Fitting a nanobody to a Haloferax methyltransferase domain-containing protein

How can a binder satisfy acidic side chains, which need polar partners, while also covering the aromatic rings and histidines that lie among them? That is the problem posed by this site on a methyltransferase domain-containing protein from Haloferax.

Target sequence: MPDDALGLAMLDRFRGCLRAPCIYRDGADTGDAHIYEHYLVPSERWPESKWEFVESLRPPVLDVGCGAGQHALAIQDRGEVVAFDVSPNAVRTARARGVESALVGDMFDPPTESGRFETVLANGTQIGLAGSLGDLANLLASLSEYTTDTGELVVDSYDSTRIDSEEFFGYRPDSRTGIARRTFHVEYGDLRGPDLEFLLVSPERLREVASDAGLDVADVSYSAPESSYFKARLR

Starting nanobody (VHH) sequence: EVQLVESGGGLVQPGRSLTLSCAASGFTISTYIMGWYRQAPGKQRELVAAINYTVTDYADSVKGRFTISRDNAKNSIYLQMNSLRPEDTALYYCAAYNGPPGRQYWGQGTQVTVSS

Backbone model:
């Protein structure tokens, strides 16, 4: 059984300090997981672009794969947020930080009512966990059932047509244009988290998959002109 | 080509100070998480200090004694190490990280030895 390595690292860092190094690993390749910087920086210290993104999310928000609750914490004063993550310790951390509604749950079976969210947010390449284009279409269709008629899915990925493989940790190429994978696991001292594999899709591939799910890609925003990272809004 | 070159290490007596420097080339440090790590013989490499945007972070063992700083014009970071102790003896590495999915880059390290 894999350990909750990442979630425990979040909790330990929030309460004080890490008890051991926390790293990402892909075979011989390793790097610091940067727990504080990725999950725990308070919103008053965010760059303006991150604030602008979060302010654009219309409540009620369903925060899928919420981690330590950074988005939920920033949104909840202006509207309802329901947040969930599979990691019990990530959820414990979110609750300890003050997230009002944080649940342990699975993206493939969300622990809340359908049909009521203006925004369903799956940030952090969460949709890539579907693993294949067909399963991604099924996931997007399923998540769309949680939106209102005017609501949207907000998702992110990496555009493999812009990736420099030597600069991309965990990269796995695919022969199909616009498709790749990212593979790693987290280690925290002696704890070993699950092997993670994220399907990565370009905006063009995402449009195809969204169409199969009955959705349109209404917006695509790269983080910078030459960046592979983008966010998308599906309706 | 990304390069990180540390300098300023040496042998010092307990209670004294050192300043480490790290000159970066091949990228602009202002958009990276920059940090100092150390590795003592037989131990894992550990974070000493990091600077990201407006935020600094320190290992508990060095808080109040060490200060990380950044000079964007010189594309360099520094570690001011005061009140040095024998347990601070280690190979000190400069590191750079451009966020996921990026790789972490390392310098070759500079030795700090604290001994009477």
């Amino acid at each position: 059984m894999p350990d909750d390595a990442l979630g425990l690292a979040m909790l330990d860092r929030f309460r004080g300090c890490l008890r051991a190094p926390c790293i990402y690993r892909d075979g011989a390749d390793t790097g610091d997981a940067h727990i504080y910087e990725h999950y725990l920086v308070p919103s008053e210290r965010w760059p303006e672009s991150k604030w602008e993104f979060v302010e654009s999310l219309r409540p009620p928000v369903l925060d899928v794969g919420c981690g330590a609750g950074q988005h939920a914490l920033a949104i909840q004063d202006r509207g309802e947020v329901v947040a969930f993550d599979v990691s019990p310790n990530a959820v414990r951390t979110a609750r300890a930080r003050g997230v009002e509604s944080a649940l342990v749950g699975d993206m493939f079976d969300p622990p809340t009512e359908s049909g009521r969210f203006e925004t369903v947010l799956a940030n952090g390449t969460q949709i890539g966990l579907a693993g294949s284009l067909g399963d991604l279409a099924n996931l997007l269709a399923s998540l769309s059932e949680y939106t209102t008629d005017t609501g949207e899915l907000v998702v992110d990925s990496y555009d493999s047509t812009r990736i420099d493989s030597e600069e991309f940790f965990g990269y796995r190429p695919d022969s199909r244009t616009g498709i790749a994978r990212r593979t790693f696991h987290v280690e925290y001292g002696d704890l070993r988290g699950p092997d993670l594999e994220f399907l990565l899709v370009s905006p063009e591939r995402l449009r195809e998959v969204a169409s199969d799910a009955g959705l349109d890609v209404a917006d695509v925003s790269y983080s910078a002109p030459e960046s592979s990272y983008f966010k998308a809004r599906l309706r | 080509e990304v390069q990180l070159v540390e300098s300023g290490g040496g042998l010092v007596q307990p209670g004294r100070s050192l300043t480490l420097s790290c000159a970066a080339s091949g990228f602009t440090i202002s958009t990276y998480i920059m940090g100092w790590y150390r590795q003592a013989p037989g131990k894992q490499r550990e974070l000493v200090a990091a600077i990201n945007y407006t935020v600094t972070d320190y290992a508990d063992s060095v808080k109040g004694r060490f200060t990380i700083s950044r000079d964007n014009a010189k594309n360099s970071i520094y570690l001011q190490m005061n009140s040095l102790r024998p347990e601070d003896t280690a190979l000190y590495y400069c590191a750079a990280y451009n966020g996921p999915p990026g790789r972490q880059y390392w310098g070759q390290g500079t030795q700090v030895t604290v001994s009477s």

Residues are numbered sequentially along each chain, not by an antibody scheme, and CDR1 to CDR3 are the nanobody's variable loops. Every structure here, like every gain, loss or tie, is a computational estimate and not a measurement. Each mutant is made from the running best, initially the starting nanobody, and compared with it.

1. Problem: What does Y97R+G102D do in CDR3? Solution: It comes out far behind in the prediction. Binder Tyr97 originally rests against target His34 and His38, while Gly102 grazes target Glu167 and Phe169. The mutant cannot be placed reliably, so its contacts are unknown. An aspartate near Glu167 might be repelled, but either substitution could be responsible.

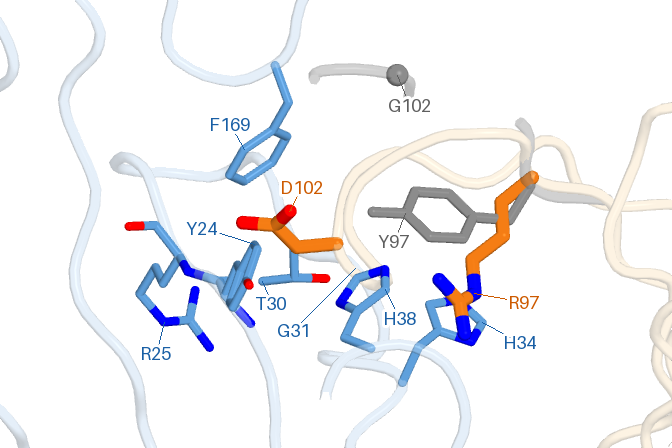
Y97R+G102D is overlaid on the earlier pose, with old side chains gray, new ones orange and target residues, including His34, His38 and Phe169, blue. These views use one predicted model apiece and draw its polar contacts as dashes; the description keeps to bonds found in a majority of the models.

2. Problem: How does Y97F+Y105F, which removes two CDR3 hydroxyls, fare? Solution: It is far inferior by the score, and no trustworthy pose emerges. Phenylalanine at 97 keeps a ring that could meet target His34 and His38, but at 105 it cannot reproduce the tyrosine's hydrogen bond to target Glu167. That loss is a plausible cause, though it is not isolated.

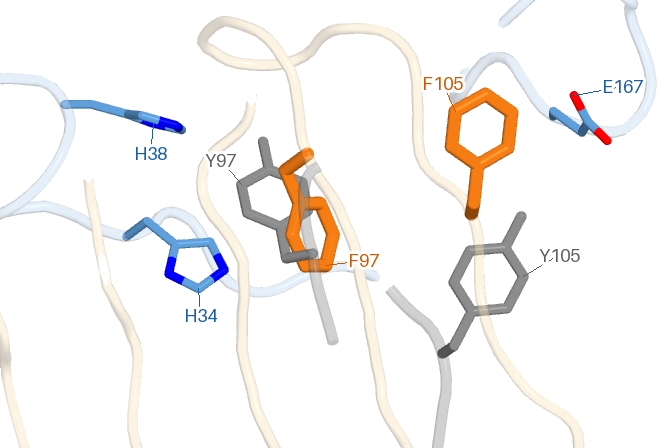
Y97F+Y105F is shown with target His34, His38 and Glu167.

3. Problem: What follows from Y97T+P101S, two small polar side chains in CDR3? Solution: The prediction is about level, and the running best stays. Binder Pro101 lies against target Tyr158, Phe168 and Arg182 and shares a backbone hydrogen bond with Phe169. Neither Ser101 nor Thr97 keeps a stable contact, and the binder shifts, losing contacts with target Cys17, Tyr36 and Glu37. A tie like this can conceal opposing effects.

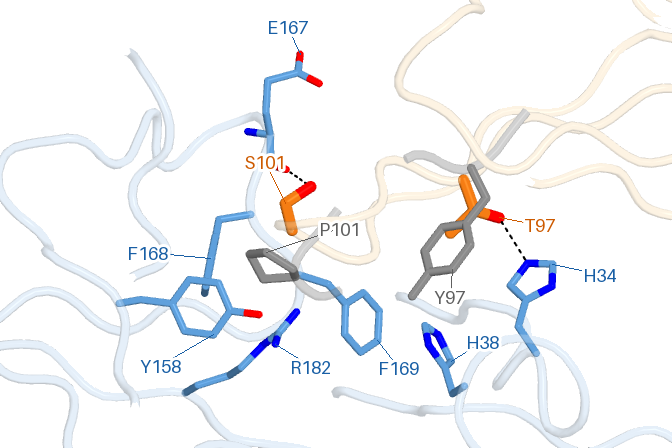
Y97T+P101S appears among target residues including His34, His38, Tyr158 and Arg182.

4. Problem: How does N52V+Y53N in CDR2 compare? Solution: It comes out ahead in the prediction and becomes the running best. Binder Val52, like the asparagine before it, only brushes target Glu37, while Asn53 gives up the tyrosine's contact with target Pro47. These contacts do not explain the gain, and neither substitution can be credited alone.

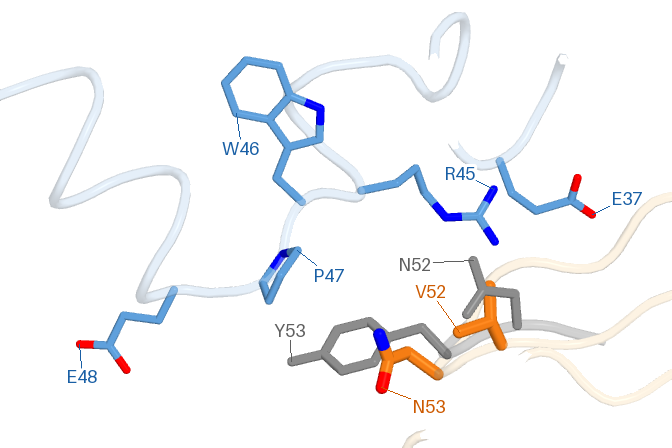
N52V+Y53N is shown near target Glu37, Arg45 and Pro47.

5. Problem: What does Y97T do by itself in CDR3? Solution: It is predicted to improve binding greatly and is carried forward. Where the tyrosine leans on target His34 and His38, threonine only skims Asp32 and His34. Other binder residues engage: Ile33 reaches target His38, framework Tyr37 hydrogen-bonds to target His34, and Pro100 meets target Tyr24, although some contacts with target Cys17, Asp32 and Tyr158 go. Removing the bulky ring probably lets the binder seat better. This suggests that P101S offsets a benefit in mutant 3, although CDR2 differs there.

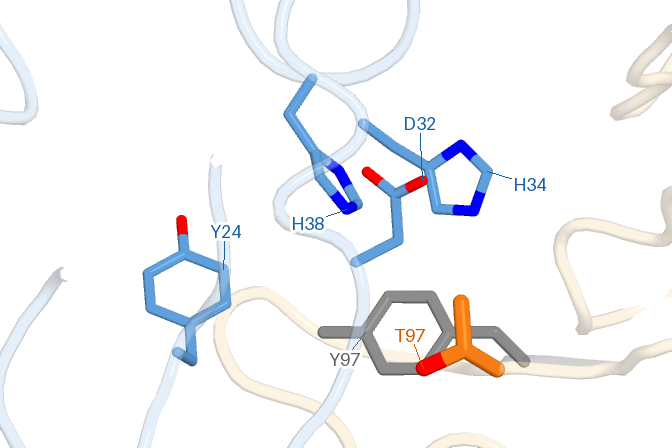
Y97T is shown with target Tyr24, Asp32, His34 and His38.

6. Problem: What is the effect of P101L+R103E in CDR3? Solution: The pair is computed to be strongly unfavorable. Binder Pro101 by now nestles among target Tyr24, Phe169, Arg182 and Phe184. Leucine keeps the first two contacts and hydrogen-bonds to Arg182 through its backbone. Binder Arg103 forms a salt bridge with target Asp29 and a hydrogen bond to the Glu166 backbone, whereas glutamate bonds to target Ser228 instead, and the pose moves. Reversing the charge beside acidic residues probably contributes to the loss.

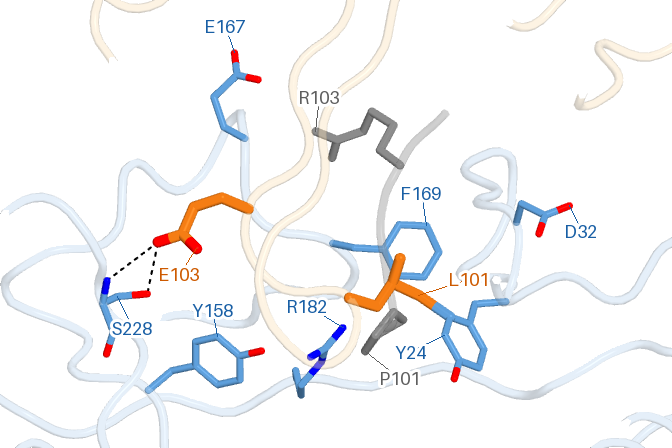
P101L+R103E appears with target residues including Tyr24, Phe169, Arg182 and Ser228.

7. Problem: How does the single CDR3 substitution R103D fare? Solution: It is inferior by the score. The links to target Asp29 and Glu166 vanish, leaving the short aspartate in glancing contact with target Glu167, Phe168 and Ser228. Binder Leu47 picks up target Asp32 and His34, but binder Tyr37 loses its hydrogen bond to Asp32. This acidic patch appears to prefer a long, positive side chain.

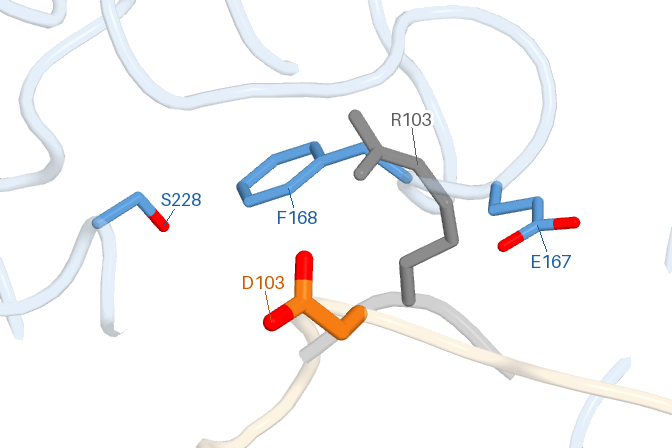
R103D is shown with the old binder overlaid on the new pose, beside target Glu167, Phe168 and Ser228.

8. Problem: What happens when N98R adds a positive charge to CDR3? Solution: The mutant is superior by the score and becomes the running best. Neither residue at 98 holds a lasting target contact, but binder Tyr37, Gln44 and Asp57 gain contacts with target Asp32, Pro21 and Glu37, respectively. The effect seems indirect, perhaps through loop shape or general attraction to an acidic surface.

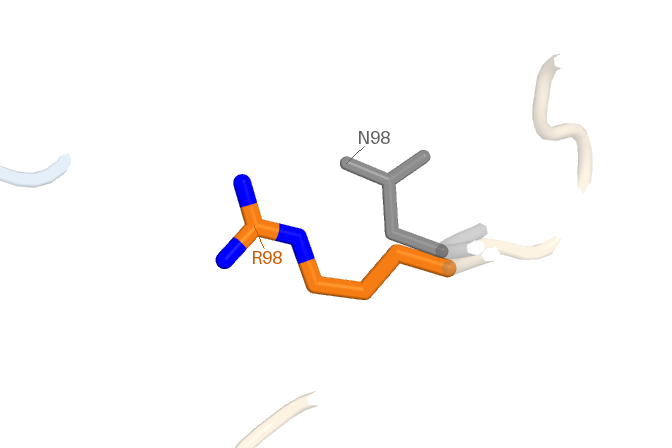
N98R is shown with no target residue near enough to draw.

9. Problem: What happens when Q104R adds a positive charge farther along CDR3? Solution: It is predicted to impair binding severely. Binder Gln104 pairs its backbone with that of target Thr30 and also hydrogen-bonds to the Asp32 backbone. The mutant has no dependable pose, so one can only infer that the longer arginine disturbs this close geometry despite the acids nearby.

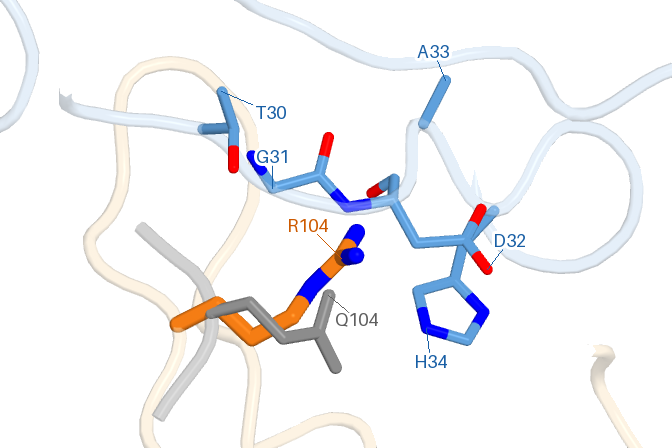
Q104R is overlaid on the earlier pose beside target Thr30 through His34.

10. Problem: How does P101F+R103F, with two new rings in CDR3, compare? Solution: It falls far behind in the prediction, and its placement is uncertain. Phenylalanine at 103 cannot form the salt bridge to target Asp29, and at 101 it may be too large for proline's place by target Tyr24, Phe169 and Phe184. The two effects cannot be separated.

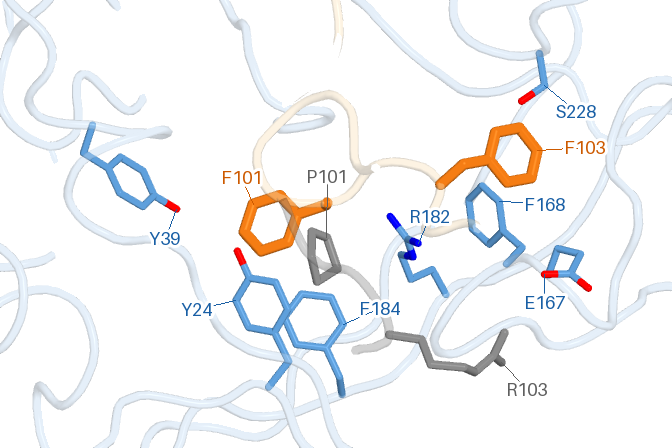
P101F+R103F appears with target residues including Tyr24, Glu167, Arg182 and Phe184.

11. Problem: What does P100Y do in CDR3? Solution: It is computed to be unfavorable. Binder Pro100 sits against target Tyr24, His38 and Tyr39. Tyrosine loses Tyr24 but keeps the other two, adding a hydrogen bond to Tyr39 and another, from its backbone, to target Arg182. Despite some further gains, binder Ile33, Tyr37 and Gln104 lose links to target His38, His34 and Thr30, respectively. The larger ring seems to make local bonds at the expense of the wider fit.

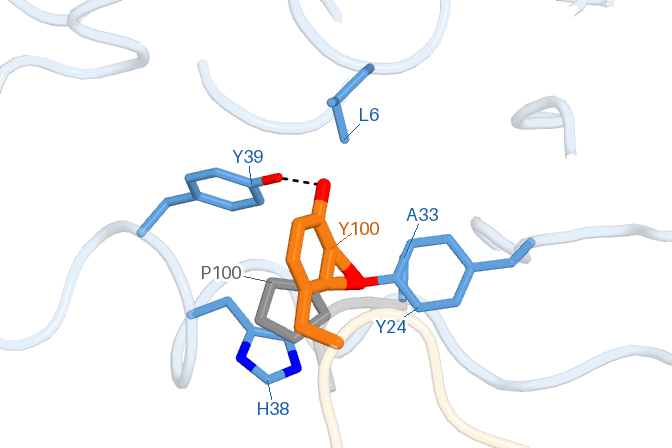
P100Y is shown near target Tyr24, His38 and Tyr39.

12. Problem: What follows when G99I+G102I replaces two CDR3 glycines? Solution: The result is much inferior by the score, with no reliable model of the complex. Binder Gly99 makes only light contact with target His38, as does Gly102 with target Tyr24, Thr30, Gly31 and Phe169. Branched side chains may crowd these spaces or prevent a turn that glycine permits, at either position or both.

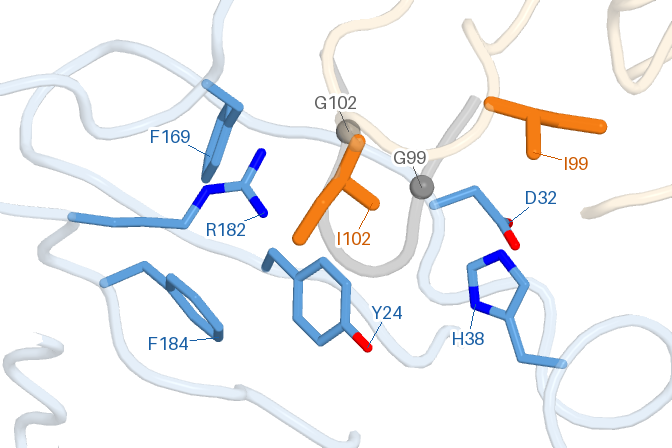
G99I+G102I appears with target residues including Tyr24, His38 and Phe169.

13. Problem: What is the effect of D57N, which removes a charge from CDR2? Solution: Predicted binding is essentially unchanged, and the running best keeps Asp57. The aspartate forms a salt bridge with target Arg13 but lies near the like-charged Glu37. Asparagine hydrogen-bonds to both and stays against target Tyr36 and Glu37. Lost attraction and relieved repulsion plausibly cancel.

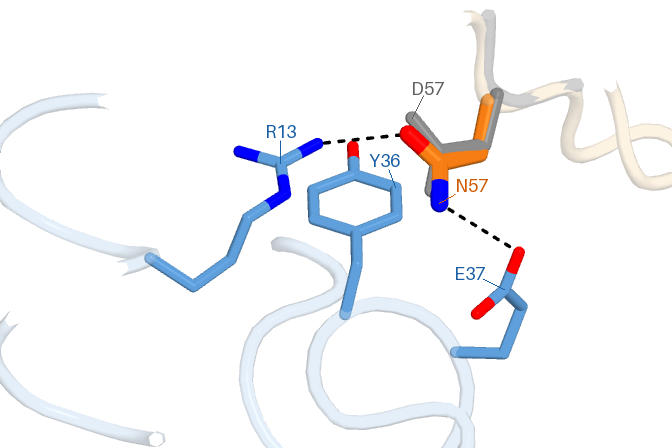
D57N is shown with target Arg13, Tyr36 and Glu37.

14. Problem: How does P101Q fare in CDR3? Solution: It comes out behind in the prediction. Glutamine leaves proline's place among target Tyr24, Phe169, Arg182 and Phe184 for Tyr158 and Phe168, with a backbone hydrogen bond to Phe169. New bonds form to target Glu167 and Arg182, but binder Pro100 loses target Tyr39 and binder Gln104 loses its pairing with target Thr30. Proline's compact, rigid ring probably suits both the aromatic cluster and the loop's shape.

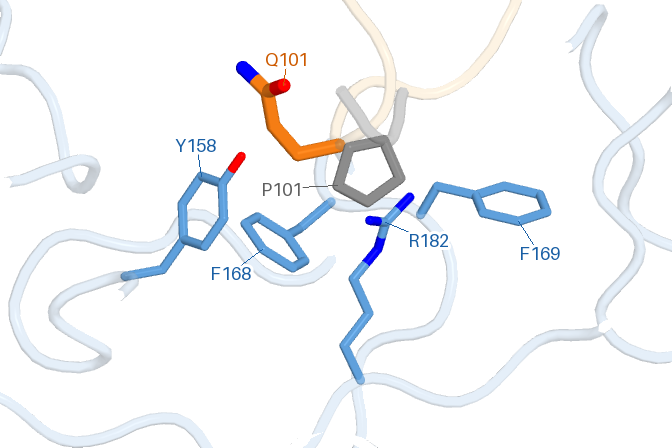
P101Q is shown with the old binder overlaid on the new pose, beside target Tyr158, Phe168, Phe169 and Arg182.

The best design overall carries N52V+Y53N+Y97T+N98R. It is far superior to the start by the score, and its interface is modelled with confidence.

Final sequence: EVQLVESGGGLVQPGRSLTLSCAASGFTISTYIMGWYRQAPGKQRELVAAIVNTVTDYADSVKGRFTISRDNAKNSIYLQMNSLRPEDTALYYCAATRGPPGRQYWGQGTQVTVSS

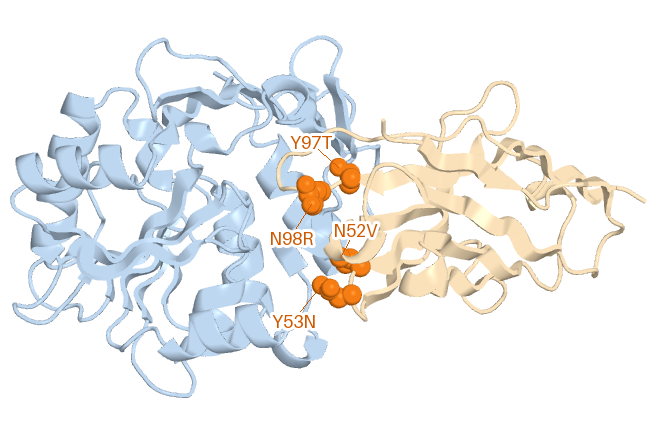
The whole final complex shows the target in pale blue and the binder in pale orange, with side chains that differ from the start as orange spheres.

The predictions favor a binder whose CDR3 carries much of the interface. Prolines at 100 and 101 fit the target's aromatic surface around Tyr24, Tyr39, Phe169 and Phe184. Binder Arg103 pairs with target Asp29, Gln104 bonds to the target backbone at Thr30 and Asp32, and Tyr105 offers a hydroxyl to target Glu167. A small threonine at 97 is preferred to tyrosine, apparently letting binder Ile33 and Tyr37 engage the target's histidines. Arginine at 98 and the Val52 and Asn53 pair are also favored, for less clear reasons, while position 57 accepts aspartate or asparagine.

The predictions disfavor an acid at 103, arginine at 104, tyrosine at 100 and glutamine at 101. On the evidence of paired substitutions only, they also argue against large hydrophobic residues at 101, replacing Gly99 or Gly102, and removing the Tyr105 hydroxyl.